# Side-chain changes in a minibinder against a chelicerate palmitoyl-protein hydrolase

The target is a palmitoyl-protein hydrolase from Chelicerata, or possibly one domain of it: MRMTAWFDLCSLDPNGREDEPGIKAAAEGIHRLIADEEKAGISSDRIVLGGFSMGGALALYSGLRYPKPLAGILGLSCWLPLFKHFPAAAVGNHDTPIMMCHGDCDDLVPMRWGQLTADLLKTFVKDVTFRQYKGMGHSSCEELRDGRPSSGRHPHMGS

The starting design is a 63-residue minibinder: MKKYKIRKVNGKIQVEIRGKGLTMEETLEIFMEILNEIMKKEGLENVPFIIKEYDDFTKLIIL

Predicted starting complex, target first:
Amino acid sequence: MRMTAWFDLCSLDPNGREDEPGIKAAAEGIHRLIADEEKAGISSDRIVLGGFSMGGALALYSGLRYPKPLAGILGLSCWLPLFKHFPAAAVGNHDTPIMMCHGDCDDLVPMRWGQLTADLLKTFVKDVTFRQYKGMGHSSCEELRDGRPSSGRHPHMGS
Amino acid sequence: MKKYKIRKVNGKIQVEIRGKGLTMEETLEIFMEILNEIMKKEGLENVPFIIKEYDDFTKLIIL
């Protein structure tokens, strides 16, 4: 059974083939949802775009391709699709805070992919945070036998 | 004690988290606590979400 997906997951290898048309079409869908929120009265700079797994991948891609500033982008257990197109493909949100969170026991999306994504983003996005959660797997947090966040968190970032 | 409410509006699950000035990390902690339960119960995987920031609460909408 294939997972329900916004685009086809052709490979979990960072150098593997990707469903570029599907990724771009899904991103256009996300852009329309954000534009609809703006029409309904909430400015994009009060919207954080996020997601989990492939949803996080979509959030990173669509956020960096959105021309108006978002309040933030949050990627959970994910990677940047079409990795090799960046930084050139980035349209906006270079100053928008990006936070990525990843369990170090993730057997589906290895934490190394999140780390590689964060490393690339840091070359062209001013504020990128990558948080590791020790002992945490991909889609479940109930298995925290060996892990917890390794550092204290900031009370707030200020705006 | 966590202060949040879950409801379904127009077929989408929304989580309302009380508190001014929640950081993304604080929001994530609350979300992760309930995310696995919601996704399993509703059969959701790989979903994007939006977080809308209001003056005295934050609303997470699973898309």

The site centres on a target strand and its flanking loops, from Arg46 to Gly55, with which the binder's third strand pairs through backbone hydrogen bonds. The binder's first helix lies against target Val48, Phe52 and Cys101. Salt bridges join binder Glu25, Lys52 and Asp55 to target Arg131, Glu37 and Arg46, respectively.

All structures and effects described here come from computation, not experiment.

## 1. F49S

Predicted binding is weaker with F49S. Binder Phe49, in the third strand, shares a backbone hydrogen bond with target Gly50 and rests against Gly50, Gly51, Leu74 and Leu76. Serine keeps no lasting contact, and the binder adopts a different pose. Glycines leave room above a strand, which serine is probably too small and polar to fill.

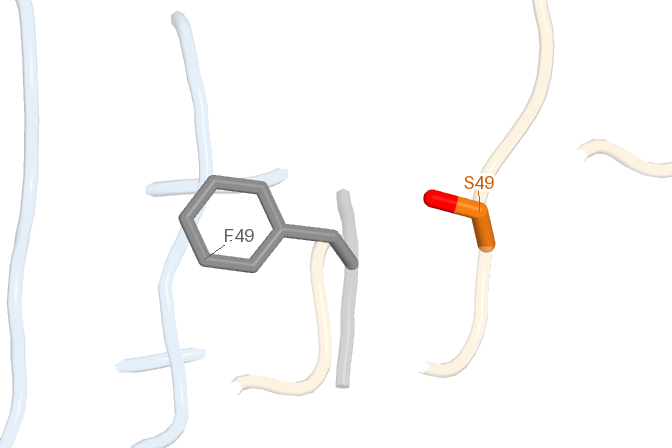
F49S, with the old binder laid onto the new pose, the old side chain gray and the new orange; target residues, blue elsewhere, are too distant to draw. The close-ups each come from a single predicted structure, whose polar contacts are dashed; the description keeps to bonds found in a majority of the models.

## 2. M39F

The first-helix change M39F lowers predicted affinity. Binder Met39 touches target Phe52, whereas the variant cannot be placed reliably on the target. A rigid ring may fit poorly where flexible methionine sits.

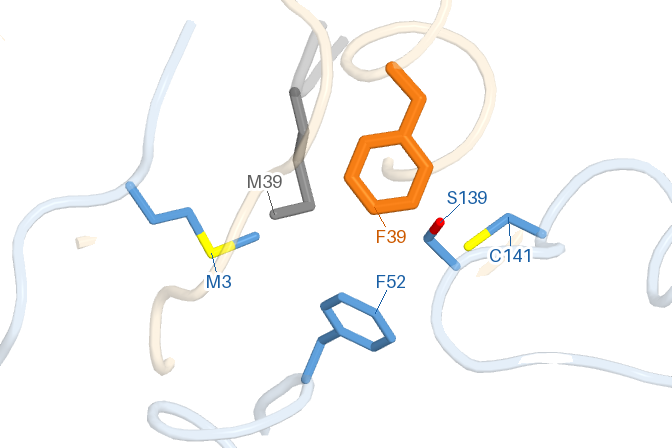
M39F, with target Met3, Phe52, Ser139 and Cys141.

## 3. M39L

M39L is inferior to the starting design by the score. Leucine preserves the hydrophobic character of the contact with target Phe52, yet the pose is again uncertain. Methionine's unbranched shape may therefore matter.

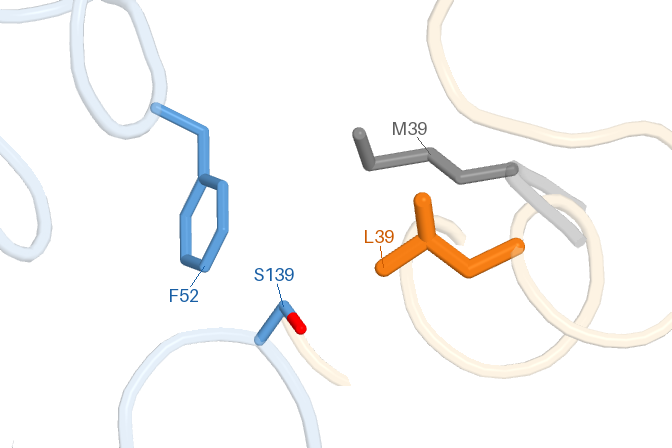
M39L laid onto the earlier design's pose, with target Phe52 and Ser139.

## 4. Y54W

With Y54W, in a binder loop, predicted affinity is lower. Tyrosine grazes target Arg46, while tryptophan finds no stable partner. The binder shifts, gaining contacts through Met24 and Met32 but losing those of Asn36, Phe49 and Ile50 with target Ser140, Leu74 and Glu37, respectively. The cost may lie in this displacement.

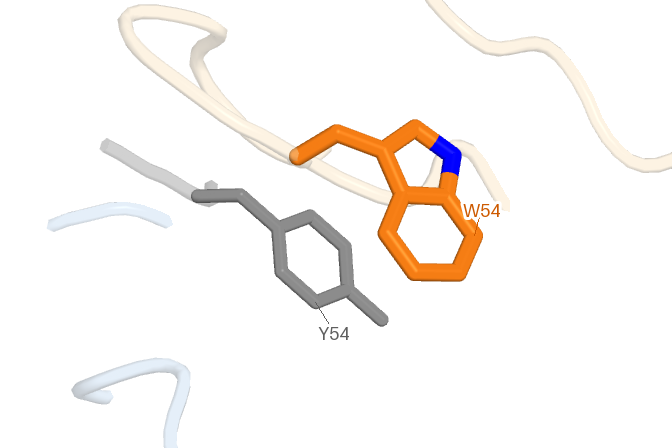
Y54W, with the old binder laid onto the new pose and no target residue near enough to draw.

## 5. N46E

N46E leaves predicted binding about the same. In the loop before the binder's third strand, Asn46 touches target Met3 and Met54 and hydrogen-bonds to Ser53 and, backbone to backbone, Gly55. Glutamate simply lies against Ser53 and Met54, suggesting that those bonds are dispensable or compensated. The change is not kept.

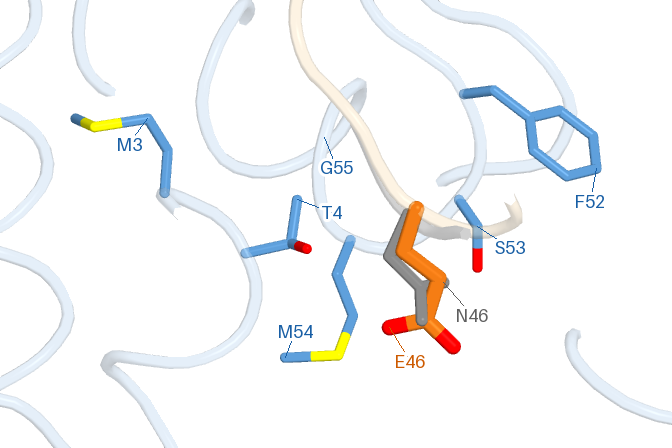
N46E, with target Met3, Thr4, Phe52, Ser53, Met54 and Gly55.

## 6. E26W

The variant E26W has weaker predicted binding. Binder Glu26, on the first helix, has no persistent target contact, and the variant has no dependable pose, so contacts do not explain the result.

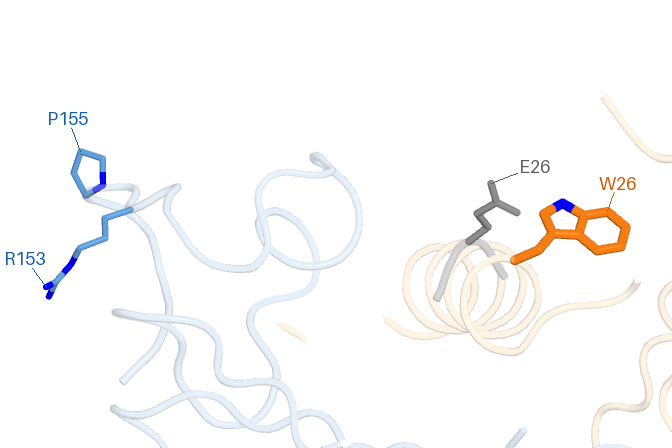
E26W, with target Arg153 and Pro155.

## 7. F49Y

Predicted affinity falls with F49Y. Tyrosine adds only a hydroxyl, yet it loses phenylalanine's hold on the target's glycine and leucine patch. As the pose shifts, binder Met24 and Phe31 gain contacts, but Asn46 parts from target Met54 and Gly55. The patch seems to disfavor polar groups.

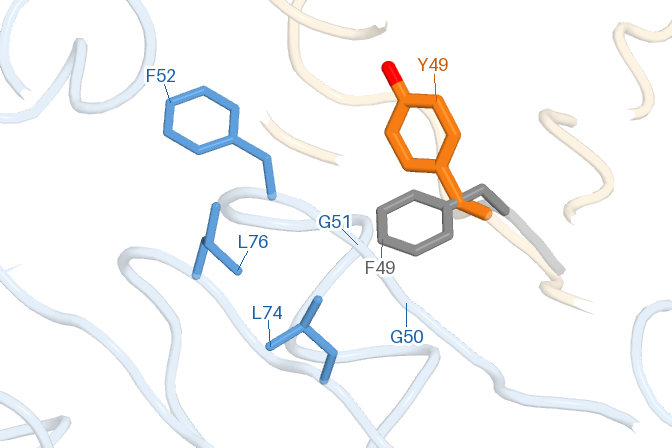
F49Y, with target Gly50, Gly51, Phe52, Leu74 and Leu76.

## 8. L28M

By the score, L28M is about level with the starting design. This first-helix residue trades target Cys101 for Leu74 as the binder shifts, one nonpolar contact apparently replacing another. Leu28 stays.

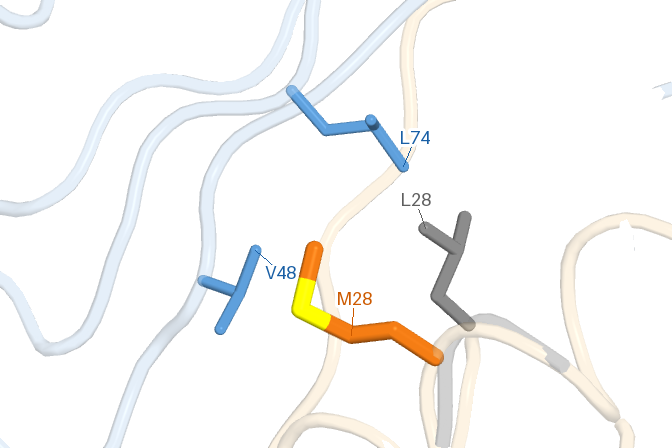
L28M, with the old binder laid onto the new pose, beside target Val48 and Leu74.

## 9. E26M

E26M gives lower predicted affinity. Glutamate has no regular target contact to lose, and the variant's placement is unresolved. Since both hydrophobic replacements fare worse, the charge may serve the binder's own helix, although the contacts cannot show this.

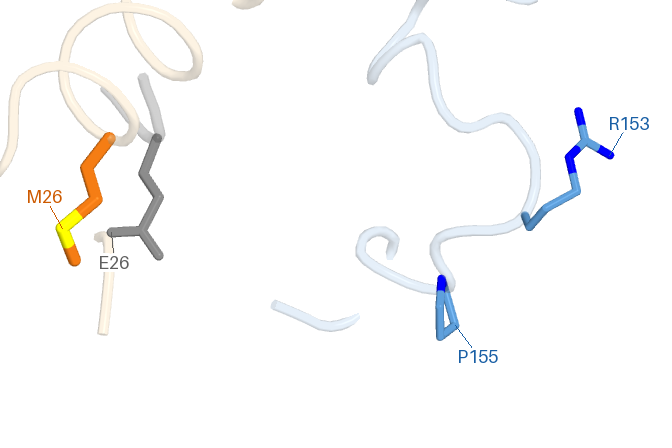
E26M, with target Arg153 and Pro155.

## 10. K52W

The third-strand change K52W weakens predicted binding. Binder Lys52 lies against target Glu37 and Ile42 and forms a salt bridge with the glutamate. Tryptophan only brushes target Arg46 and Ile47 in a shifted pose. Losing the charge pair is a plausible cause, as is the added bulk.

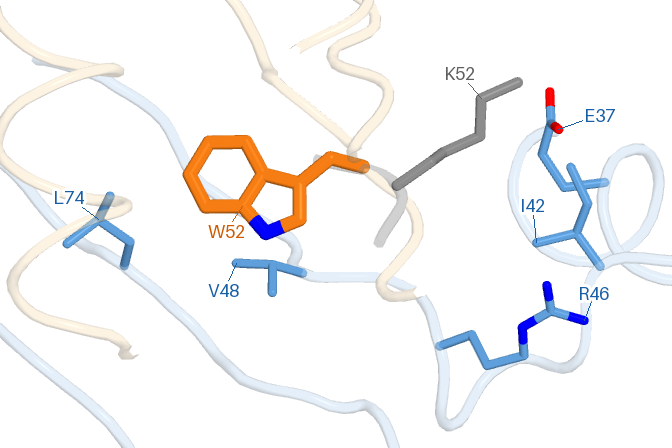
K52W, with target Glu37, Ile42, Arg46, Val48 and Leu74.

## 11. I50W

I50W is inferior by the score. Binder Ile50 reaches from the third strand to Glu37 on a target helix, while the variant has no trustworthy pose. Tryptophan may be too large for this space. The starting sequence remains the best design so far.

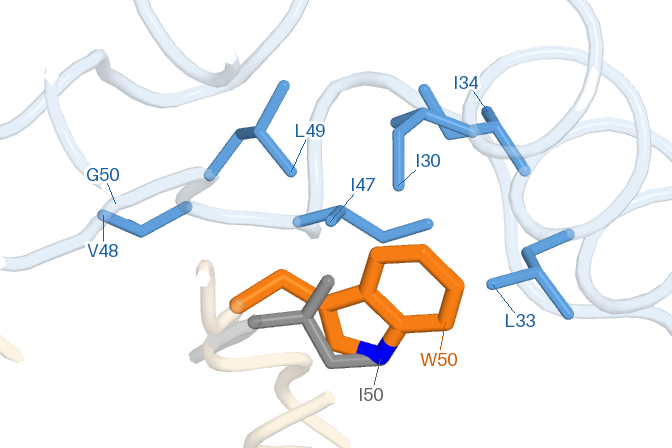
I50W, with target Ile30, Leu33, Ile34 and Ile47 through Gly50.

## 12. V47N

Predicted affinity is much higher with V47N. In the binder's loop, Val47 makes a backbone hydrogen bond to target Phe52; asparagine instead lies against target Trp6 and hydrogen-bonds to it. Binder Phe31 gains target Gly51 and Phe52, and binder Met32 gains Ser140. Meanwhile, binder Met39 leaves Phe52, and Asn46 loses its bond to target Ser53.

An amide offers hydrogen bonding that valine's side chain cannot, although the rearranged helix contacts may also contribute. V47N is carried forward.

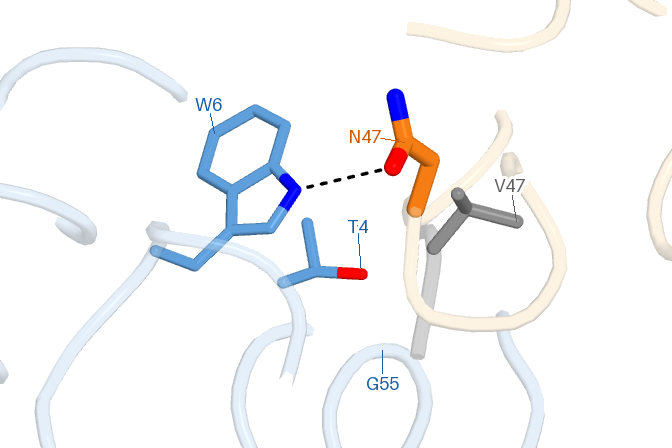
V47N, with target Thr4, Trp6 and Gly55.

## 13. F49H

Against the best design so far, F49H makes predicted binding far weaker. Binder Phe49 still pairs with target Gly50 and covers Gly50 and Gly51, but with histidine no reliable pose emerges. Together with serine and tyrosine, this suggests a need for a large, wholly nonpolar side chain.

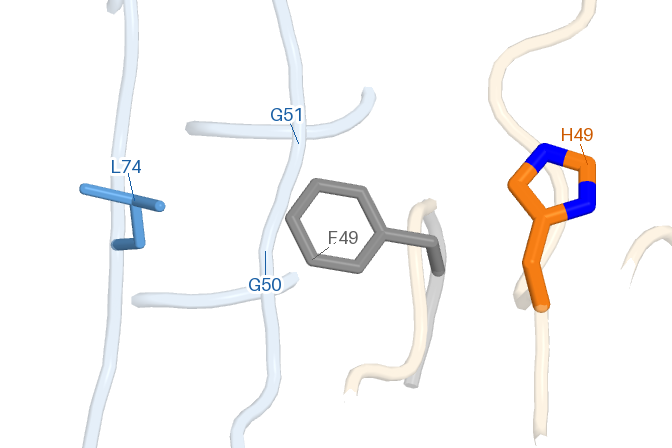
F49H, with target Gly50, Gly51 and Leu74.

## 14. T27I

Adding T27I to the V47N design strengthens predicted binding. Threonine, on the first helix, skims target Leu74, and isoleucine lightly touches both Val48 and Leu74. Binder Met24, Leu28 and Met32 gain target Gly72, Met99 and Tyr133, respectively, while binder Met32, Pro48 and Lys52 lose Ser140, Ile30 and Ile42.

Since its own contacts are slight, isoleucine may help by settling the helix against the target's nonpolar strands. The change is kept.

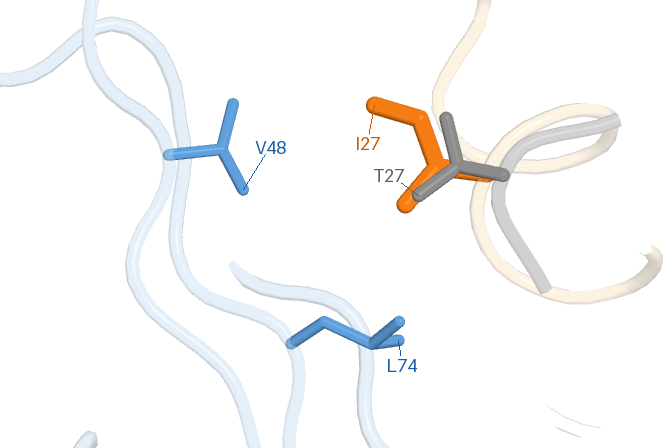
T27I, with target Val48 and Leu74.

## 15. I51L

The I51L variant is superior by the score to the best design so far. Both isomers touch target Val48 and share a backbone hydrogen bond with it. Elsewhere, binder Met24 gains target Ile73, binder Phe49 gains target Leu49, and binder Met32 loses Tyr133. Moving the side-chain branch away from the backbone may let neighboring residues fit more closely. I51L joins V47N and T27I.

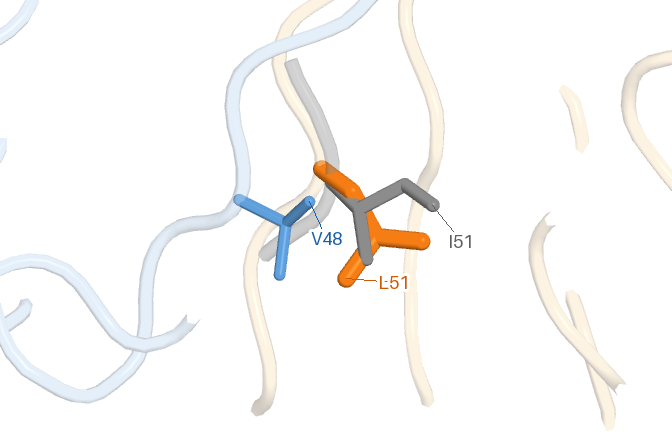
I51L, with target Val48.

## 16. L28A

Predicted affinity is essentially unchanged by L28A. Binder Leu28 now contacts target Leu74, Leu76, Met99 and Cys101, of which alanine retains only Leu74. However, binder Met32 takes up Leu76 and Cys101, and Met24 gains target Val48, which probably compensates. The change is not adopted.

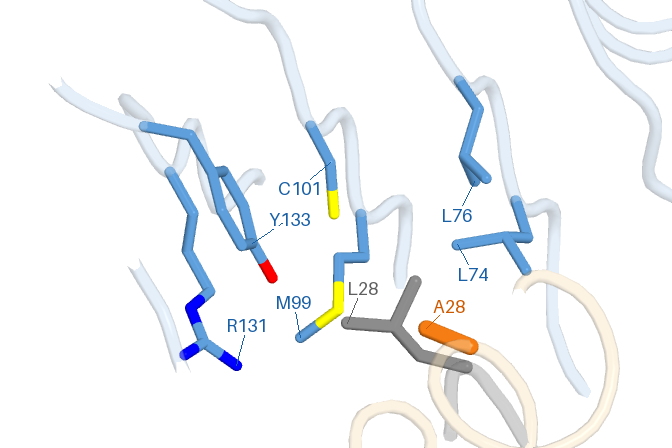
L28A, with target Leu74, Leu76, Met99, Cys101, Arg131 and Tyr133.

## The final design and what the target wants

The best design overall carries T27I, V47N and I51L, with a confidently modelled interface and much stronger predicted binding than the start: MKKYKIRKVNGKIQVEIRGKGLTMEEILEIFMEILNEIMKKEGLENNPFILKEYDDFTKLIIL

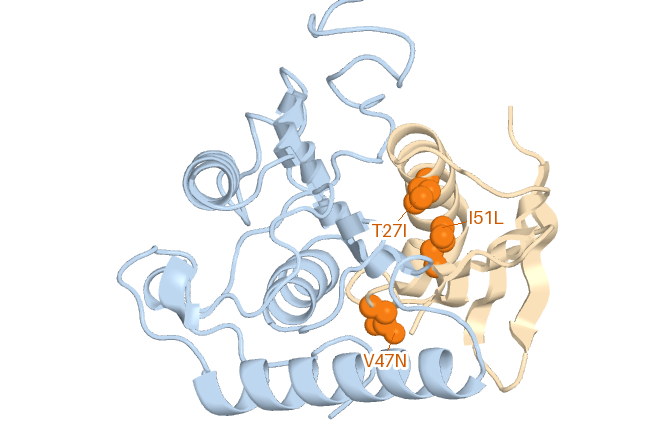
The final complex, with the target pale blue, the binder pale orange and side chains that differ from the start as orange spheres.

The predictions favor a binder strand that pairs with the backbone of target Arg46, Val48 and Gly50. Along it, they prefer phenylalanine at 49 over the target's glycines, isoleucine rather than tryptophan at 50, leucine at 51, and lysine at 52 opposite target Glu37. In the preceding loop, asparagine at 47 brings the largest predicted gain, although its contact with target Trp6 is not a steady feature of the final model.

On the helix, the favored face is nonpolar: binder Met24, Leu28 and Phe31 cover the target's strands, with isoleucine preferred at 27 and some freedom of size at 28. Around this core, binder Glu25, Lys40 and Asp55 pair with target Arg131, Glu142 and Arg46.

The predictions disfavor polar groups at binder position 49 and tryptophan at 50, 52 or 54. In the starting design, they also disfavor hydrophobic replacements for Glu26, and phenylalanine or leucine in place of Met39.